Target, a STAS domain-containing protein from Chromobacteriaceae: MARARKKSDAQHSAPAALSTTPFQLTLSGEQTIYQAAELHQQLTEALGKHTAIQLELSCVSELDCAIAQVLIWLRGEAGARGVALEFIAPSQPVQDFIRLIGLQPLLPLEELAHGS

Starting design, a 72-residue minibinder: RRSSSSEEELLRLFQKNEELLIDFLNLSSEWSSSSSESDEEREREEERERLRSEIIESNEEFMEVVRRLRRD

Predicted structure:
Amino acid sequence: MARARKKSDAQHSAPAALSTTPFQLTLSGEQTIYQAAELHQQLTEALGKHTAIQLELSCVSELDCAIAQVLIWLRGEAGARGVALEFIAPSQPVQDFIRLIGLQPLLPLEELAHGS
Amino acid sequence: RRSSSSEEELLRLFQKNEELLIDFLNLSSEWSSSSSESDEEREREEERERLRSEIIESNEEFMEVVRRLRRD
């Protein structure tokens, strides 16, 4: 029972804040409509528990319209909730799909080149 | 510029498909939360199947438009 894992802040540089560390999720392999429900549930949960989300996309081998739509939905939800969102290292298939269909206005991936 | 008009239509179709997808995802979530086995749950499952089919069909229509724009 003790305290809620409360370590007094003075001893450690990282206080017991609510996950100041970004939530990282790695997508890999085929990402299609058949993965959308599970992905949507994971992201919804992360949006409620974290102040920042990083999606690592370097191992994605295929991207579907449905998953791209989930990512666009995620941008909107993160913005509405004040959650920081970053797409990290989009694989070549992801970049090709976004460029092919012209989704840069909805999924701007320029952060790839600058890494700011 | 004419390509701007075509790309606006493309994005509109894509956003319409997003709305269908979100409805589908919300039904899937509510299904798990309900934990009911009534006729109402069966009707929701039928609606979910209908939405999935619409999403797939709309996404194929979207990709046809994309192919036309890219062959340009």
């Amino acid at each position: 029972m003790a305290r809620a894992r409360k370590k007094s802040d003075a001893q450690h540089s990282a206080p017991a804040a609510l996950s100041t560390t970004p939530f990282q999720l790695t997508l890999s392999g085929e990402q299609t409509i058949y993965q959308a429900a599970e992905l949507h549930q994971q992201l919804t949960e992360a949006l409620g528990k974290h102040t920042a989300i990083q999606l690592e996309l370097s191992c994605v081998s295929e991207l579907d319209c449905a998953i791209a739509q989930v990512l666009i939905w995620l941008r909107g939800e993160a913005g509405a909730r004040g959650v920081a969102l970053e797409f990290i290292a989009p694989s070549q298939p992801v970049q090709d799909f976004i460029r092919l269909i012209g989704l840069q206005p909805l999924l701007p991936l320029e952060e790839l080149a600058h890494g700011s | 510029r004419r390509s701007s008009s075509s790309e606006e239509e493309l994005l509109r179709l894509f956003q319409k498909n997003e709305e269908l997808l979100i409805d589908f995802l919300n039904l899937s979530s509510e299904w798990s939360s309900s934990s009911s086995e009534s006729d109402e749950e069966r009707e929701r499952e039928e609606e979910r199947e209908r939405l999935r089919s619409e999403i797939i069909e709309s996404n194929e229509e979207f990709m046809e438009v994309v192919r036309r724009l890219r062959r340009d």

The site is mostly helical. On the target, it includes a stretch from Ile33 to Gln41, the loop residue Asp64 and the helix running on from Cys65, and a hydrophobic patch of Phe97, Leu100, Ile101 and Leu103. The binder faces it with two helices. All structures and effects on binding come from computational prediction, not from experiment.

Each variant is compared with the reference, the best design so far, which is initially the starting design. Substitutions are always in the binder.

## Variant 1: Phe62Trp + Met63Trp

Both helix 2 residues rest against the target's Cys65 and Ile101, and Met63 also reaches Phe97. Predicted binding with the pair worsens sharply, and no reliable bound structure emerges. Two adjacent indole rings may be too bulky, though their effects cannot be separated.

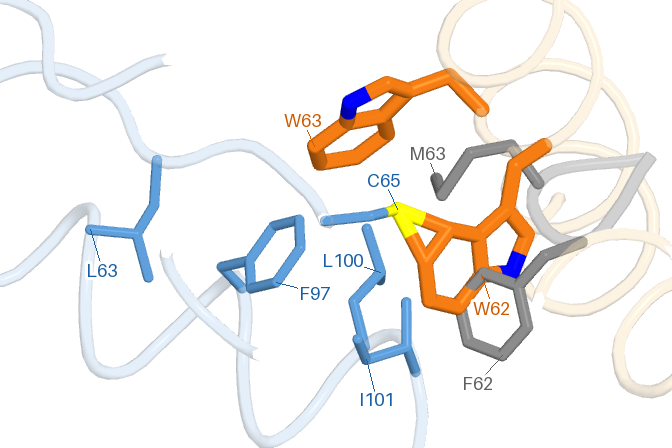
Phe62Trp + Met63Trp near the target's Cys65, Phe97 and Ile101, with old side chains gray, new ones orange and target residues blue. Here and below, any dashes link polar atoms that lie close in one sampled model; the text goes by what most predictions agree on, which may be fewer bonds.

## Variant 2: Ile56Arg

Ile56, on helix 2, touches the target's Ile33. Modelled binding by this variant trails the reference badly, and its placement is uncertain. A charged guanidinium group is probably a poor partner for that aliphatic side chain.

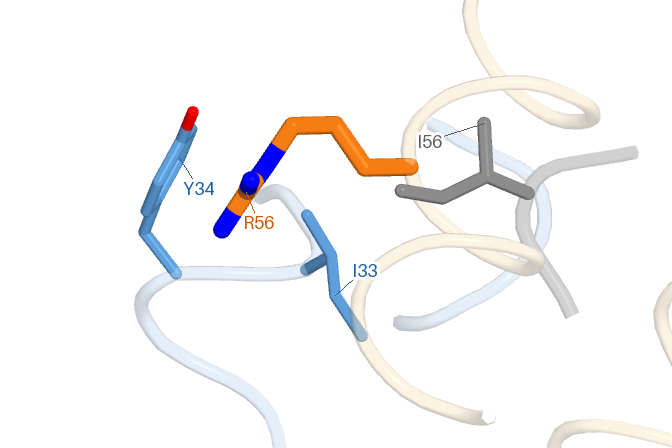
Ile56Arg with the target's Ile33 and Tyr34.

## Variant 3: Leu21Met

Leu21, on helix 1, lies against the target's Ala66 and Gln69. Swapped into the reference, methionine severely impairs predicted binding, leaving no trustworthy pose. Both residues are hydrophobic, so leucine's compact, branched shape may be what matters.

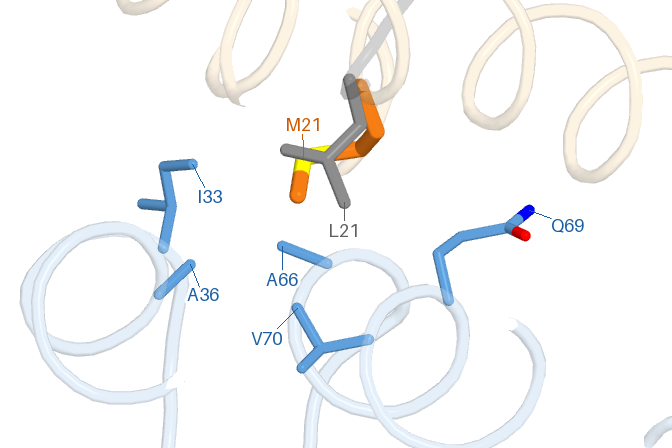
Leu21Met with the target's Ala66, Gln69 and Val70.

## Variant 4: Glu18Arg

Glu18, on helix 1, leans on the target's Gln69. Incorporating arginine is expected to reduce affinity greatly, and the complex is poorly defined. Reversed charge or added length could be responsible, but the one original contact does not say which.

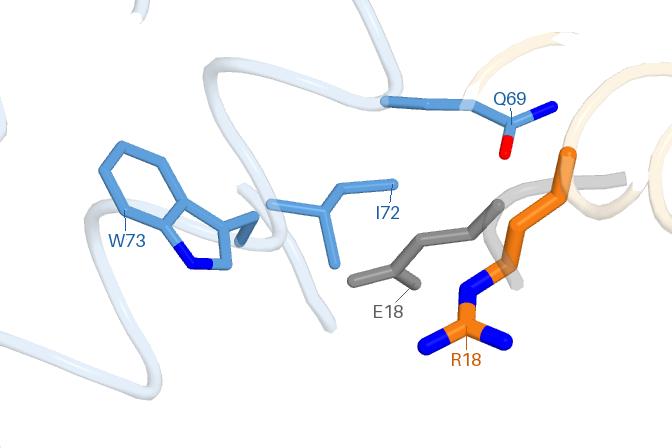
Glu18Arg with the target's Gln69, Ile72 and Trp73.

## Variant 5: Phe14His

Phe14, on helix 1, sits among the target's Cys65, Gln69, Ile72 and Leu103, with a backbone-mediated hydrogen bond to Gln69. Computed binding with histidine worsens steeply, and the binder cannot be placed reliably. The smaller, more polar ring likely covers this largely nonpolar surface poorly.

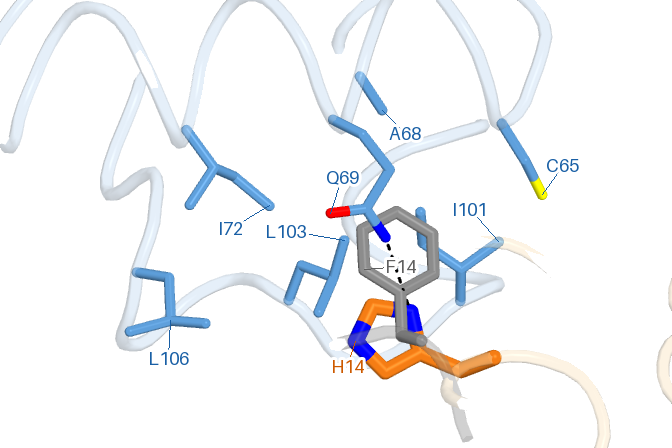
Phe14His with the target's Cys65, Gln69, Ile72 and Leu103.

## Variant 6: Leu25His + Val66Phe

Leu25, on helix 1, meets the target's Ala36, Ala37 and His40, while Val66, on helix 2, meets Leu100 and Ile101. The variant falls far behind the reference in predicted binding and has no dependable pose. Polarity at 25, bulk at 66, or both could be the cause.

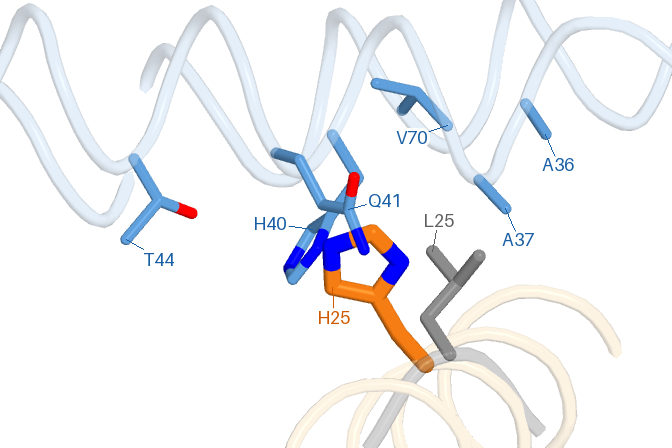
Leu25His, laid onto the reference pose, with the target's Ala36, Ala37 and His40.

## Variant 7: Gln15Lys

Gln15, on helix 1, has no lasting contact with the target. Placed in the reference, lysine strongly impairs modelled binding, and the arrangement of the chains becomes uncertain. The contacts do not explain this result.

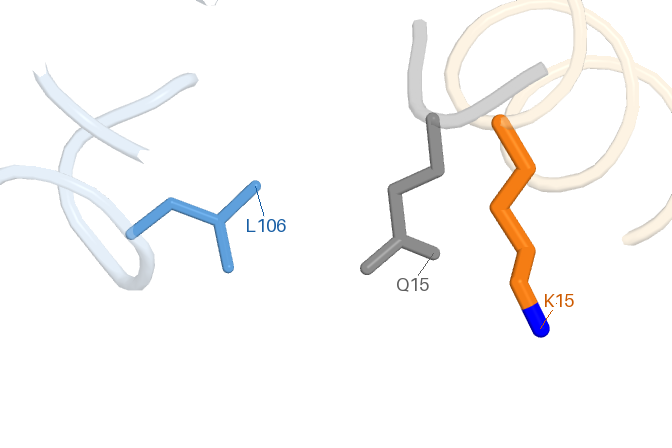
Gln15Lys with the target's Leu106.

## Variant 8: Val66Leu

Val66 nestles against the target's Leu100 and Ile101. Incorporating leucine is predicted to cut affinity heavily, with no convincing complex. Since phenylalanine here was also part of an unfavorable variant, there may be little room beyond valine.

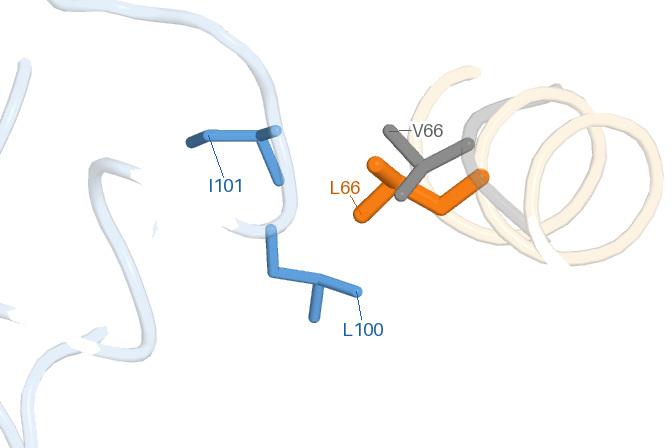
Val66Leu, laid onto the reference pose, with the target's Leu100 and Ile101.

## Variant 9: Asn59Gly + Phe62Leu

Asn59, on helix 2, touches the target's Cys65 and hydrogen-bonds to Gln69, while Phe62 contacts Cys65 and Ile101. Predicted binding with the pair worsens greatly, and the pose is unresolved. Glycine removes a polar side chain and tends to destabilize helices, but leucine's share of the effect is unknown.

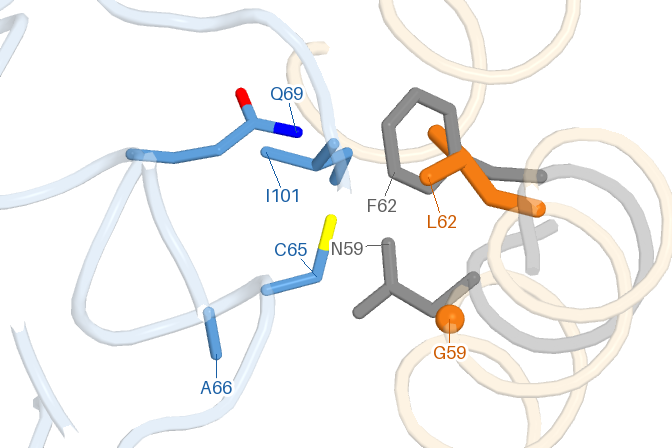
Asn59Gly + Phe62Leu with the target's Cys65, Gln69 and Ile101.

## Variant 10: Leu11Phe

Leu11, on helix 1, only grazes the target's Leu103 and Leu106. Computed binding by this variant plainly trails the reference. Phe11 finds no steady partner. Elsewhere, the binder's Asn17 gains contact with Cys65 and Phe62 with Phe97, but Asn59 and Met63 lose Cys65, and Met63 also loses Ile101. The ring may shift the binder into a poorer fit.

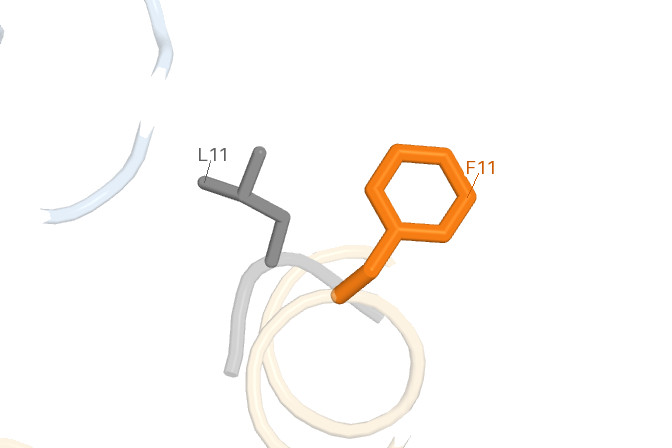
Leu11Phe, with the old binder laid onto the new pose and no target residue close enough to draw.

## Variant 11: Leu25Met

Leu25 covers the target's Ala36, Ala37 and His40. Swapped in, methionine greatly impairs predicted binding and yields no credible pose. Together with the earlier histidine variant, this suggests that the surface formed by the two alanines suits leucine's particular shape.

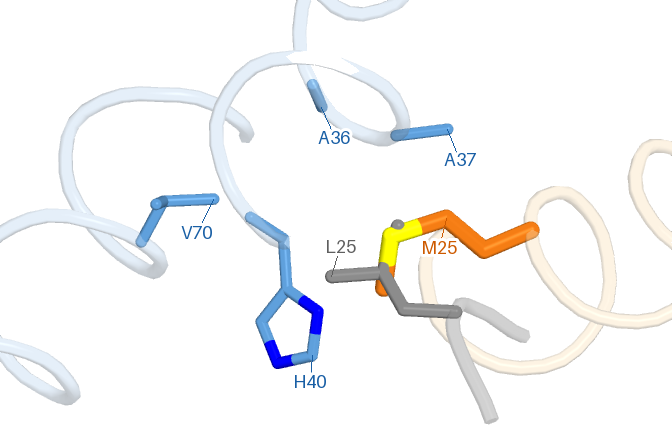
Leu25Met with the target's Ala36, Ala37 and His40.

## Variant 12: Ser4Ala + Arg70Ala

Ser4, on helix 1, makes no persistent target contact. Arg70, on helix 2, lies along the target's Leu100 and hydrogen-bonds to its backbone. Incorporating both alanines is expected to reduce affinity sharply, and the binder's position becomes doubtful. Losing the arginine's contacts is a plausible cause, though neither substitution is tested alone.

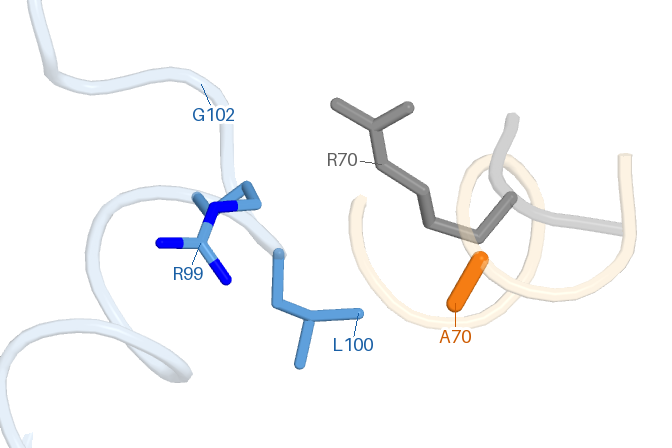
Arg70Ala, laid onto the reference pose, with the target's Arg99, Leu100 and Gly102.

## Variant 13: Leu11Ala + Phe14Ile

Leu11 brushes the target's Leu103 and Leu106, and Phe14 contacts Cys65, Gln69, Ile72 and Leu103. Modelled binding with the pair worsens drastically, without a well-defined complex. Both side chains shrink, so lost hydrophobic surface is a likely reason, but the loss cannot be assigned to either one.

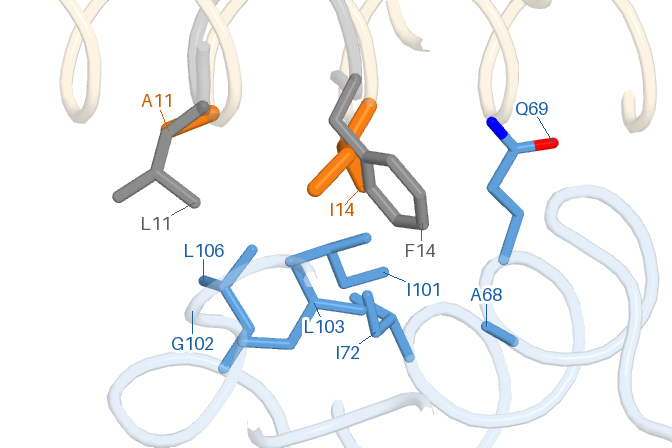
Leu11Ala + Phe14Ile, laid onto the reference pose, with the target's Gln69, Ile72, Leu103 and Leu106.

## Variant 14: Phe14Trp

Phe14 occupies the space bordered by the target's Cys65, Gln69, Ile72 and Leu103. Predicted binding by this variant far surpasses that of the reference. Trp14 keeps all four partners and the backbone-mediated hydrogen bond to Gln69. The larger indole probably fills the same space more completely, consistent with the poor showing of the histidine and isoleucine variants. Phe14Trp is carried forward as the new reference.

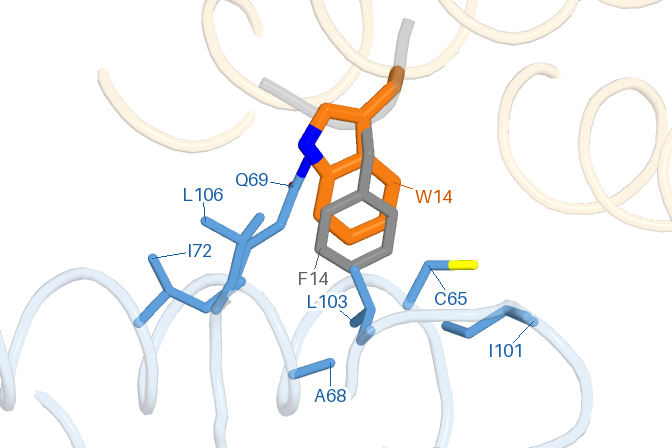
Phe14Trp with the target's Cys65, Gln69, Ile72 and Leu103.

## Variant 15: Phe62Asn

Phe62 bridges the target's Cys65 and Ile101. Swapped into the reference, asparagine leaves predicted binding about the same. Asn62 keeps only Cys65, but the binder's Leu10 and Trp14 pick up Ile101. Its Asn59 trades contact with Cys65 for a hydrogen bond to Asp64, and Arg52 loses Ile33 and Tyr34. Gains and losses may cancel, and the ring at 62 appears dispensable, at least with Trp14 present. The reference keeps Phe62.

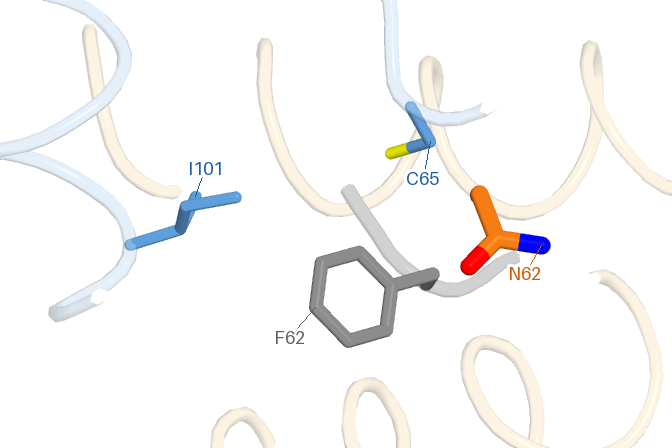
Phe62Asn with the target's Cys65 and Ile101.

## Variant 16: Phe24Glu + Arg52Met

Phe24, on helix 1, touches the target's Ile33 and Ala37, and Arg52, on helix 2, touches Ile33 and Tyr34. Incorporating the pair is predicted to reduce affinity greatly. Glu24 has no steady contact, and Met52 only skims Ile33. The binder's Trp14, Asn17 and Glu18 make new contacts, but Asn59 loses Cys65 and Met63 loses Leu100 and Ile101. Uncovering the area around Ile33 probably unsettles the interface, with either substitution possibly responsible.

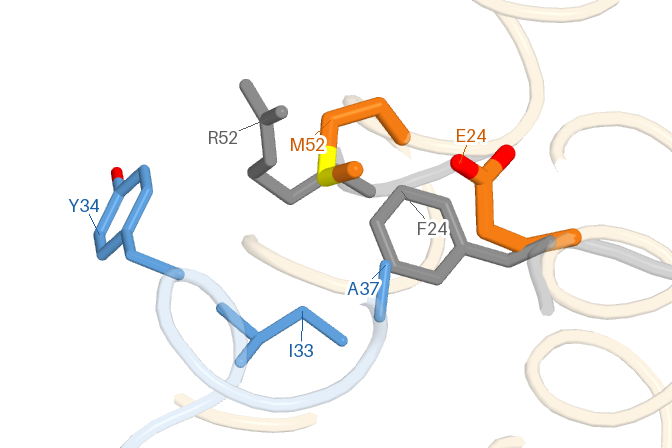
Phe24Glu + Arg52Met with the target's Ile33, Tyr34 and Ala37.

## Variant 17: Ser32Arg + Asn59Gln

Ser32, on helix 1, has no regular target partner, and Asn59 in the current reference touches only Cys65. Computed binding with the pair clearly improves. Arg32 just reaches the target's Gln41. Gln59 lies against Asp64 and Cys65, hydrogen-bonding to Asp64 and to the backbone of Cys65 and Ala66, while the binder's Trp14 adds Ile101. Glutamine's extra methylene plausibly brings its amide within reach of these groups, though the pairing leaves the credit unassigned. Both substitutions join the reference.

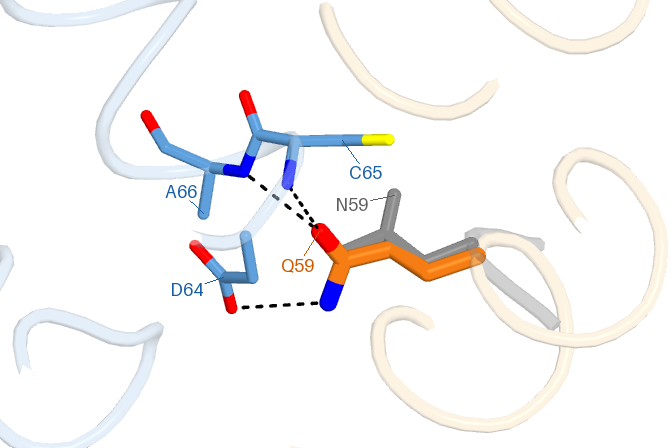
Asn59Gln with the target's Asp64, Cys65 and Ala66.

## Variant 18: Ile55Phe

Ile55, on helix 2, abuts the target's Ile33. Modelled binding by this variant resembles that of the reference. Phe55 keeps Ile33 and extends to Cys65 and Ala66, so there seems to be room for a ring, but the extra contacts bring no evident gain. Ile55 stays.

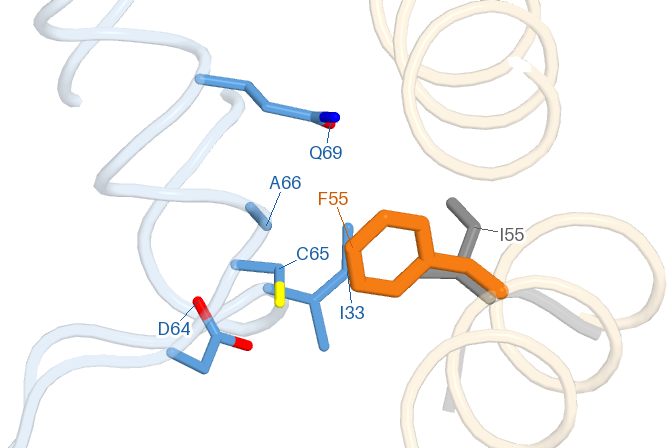
Ile55Phe with the target's Ile33, Cys65 and Ala66.

## Variant 19: Ile56Met

Ile56 now contacts the target's Ile33 and Tyr34. Swapped into the reference, methionine barely alters predicted binding. Met56 holds Ile33 but lets go of Tyr34. Given the earlier arginine result, nonpolar character may matter more here than exact shape, although the two were tried in different references. Ile56 stays.

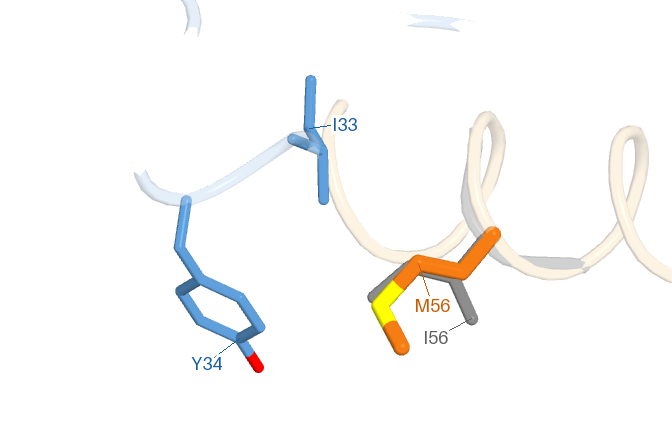
Ile56Met with the target's Ile33 and Tyr34.

## The resulting design

The best design overall is variant 17, carrying Phe14Trp + Ser32Arg + Asn59Gln. Its interface is modelled with confidence, and its predicted binding is far better than that of the starting design.

Final sequence: RRSSSSEEELLRLWQKNEELLIDFLNLSSEWRSSSSESDEEREREEERERLRSEIIESQEEFMEVVRRLRRD

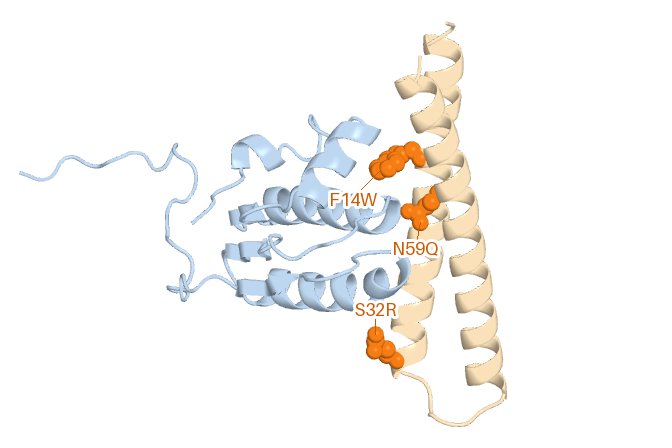
The whole final complex, with the target pale blue, the binder pale orange and the side chains that differ from the start as orange spheres.

The predictions favor a large aromatic side chain at binder position 14, where tryptophan spans the target's Cys65, Gln69, Ile72, Ile101 and Leu103. At 59 they favor glutamine, tested only alongside Arg32, hydrogen-bonding to the target's Asp64 and the backbone just after it.

Around these, the favored interface is largely hydrophobic. The binder's Leu21 and Leu25 cover the target's alanines, and its Met63, Val66 and Arg70 line the patch around Leu100. Its Phe24, Arg52, Ile55 and Ile56 surround the target's Ile33. Once Trp14 is present, binder positions 55, 56 and 62 accept phenylalanine, methionine and asparagine respectively, without predicted benefit.

The predictions argue against smaller or more polar residues at 14, methionine at 21 or 25, added bulk at 11 or 66, and positive charge at 15, 18 or 56. They also disfavor changing Phe24 and Arg52 together, and give reason for caution in trimming Asn59 or Arg70, each shortened only as part of a pair. Most of these losses arose in the starting design, which tolerated almost no change, so they may overstate how strict each position is.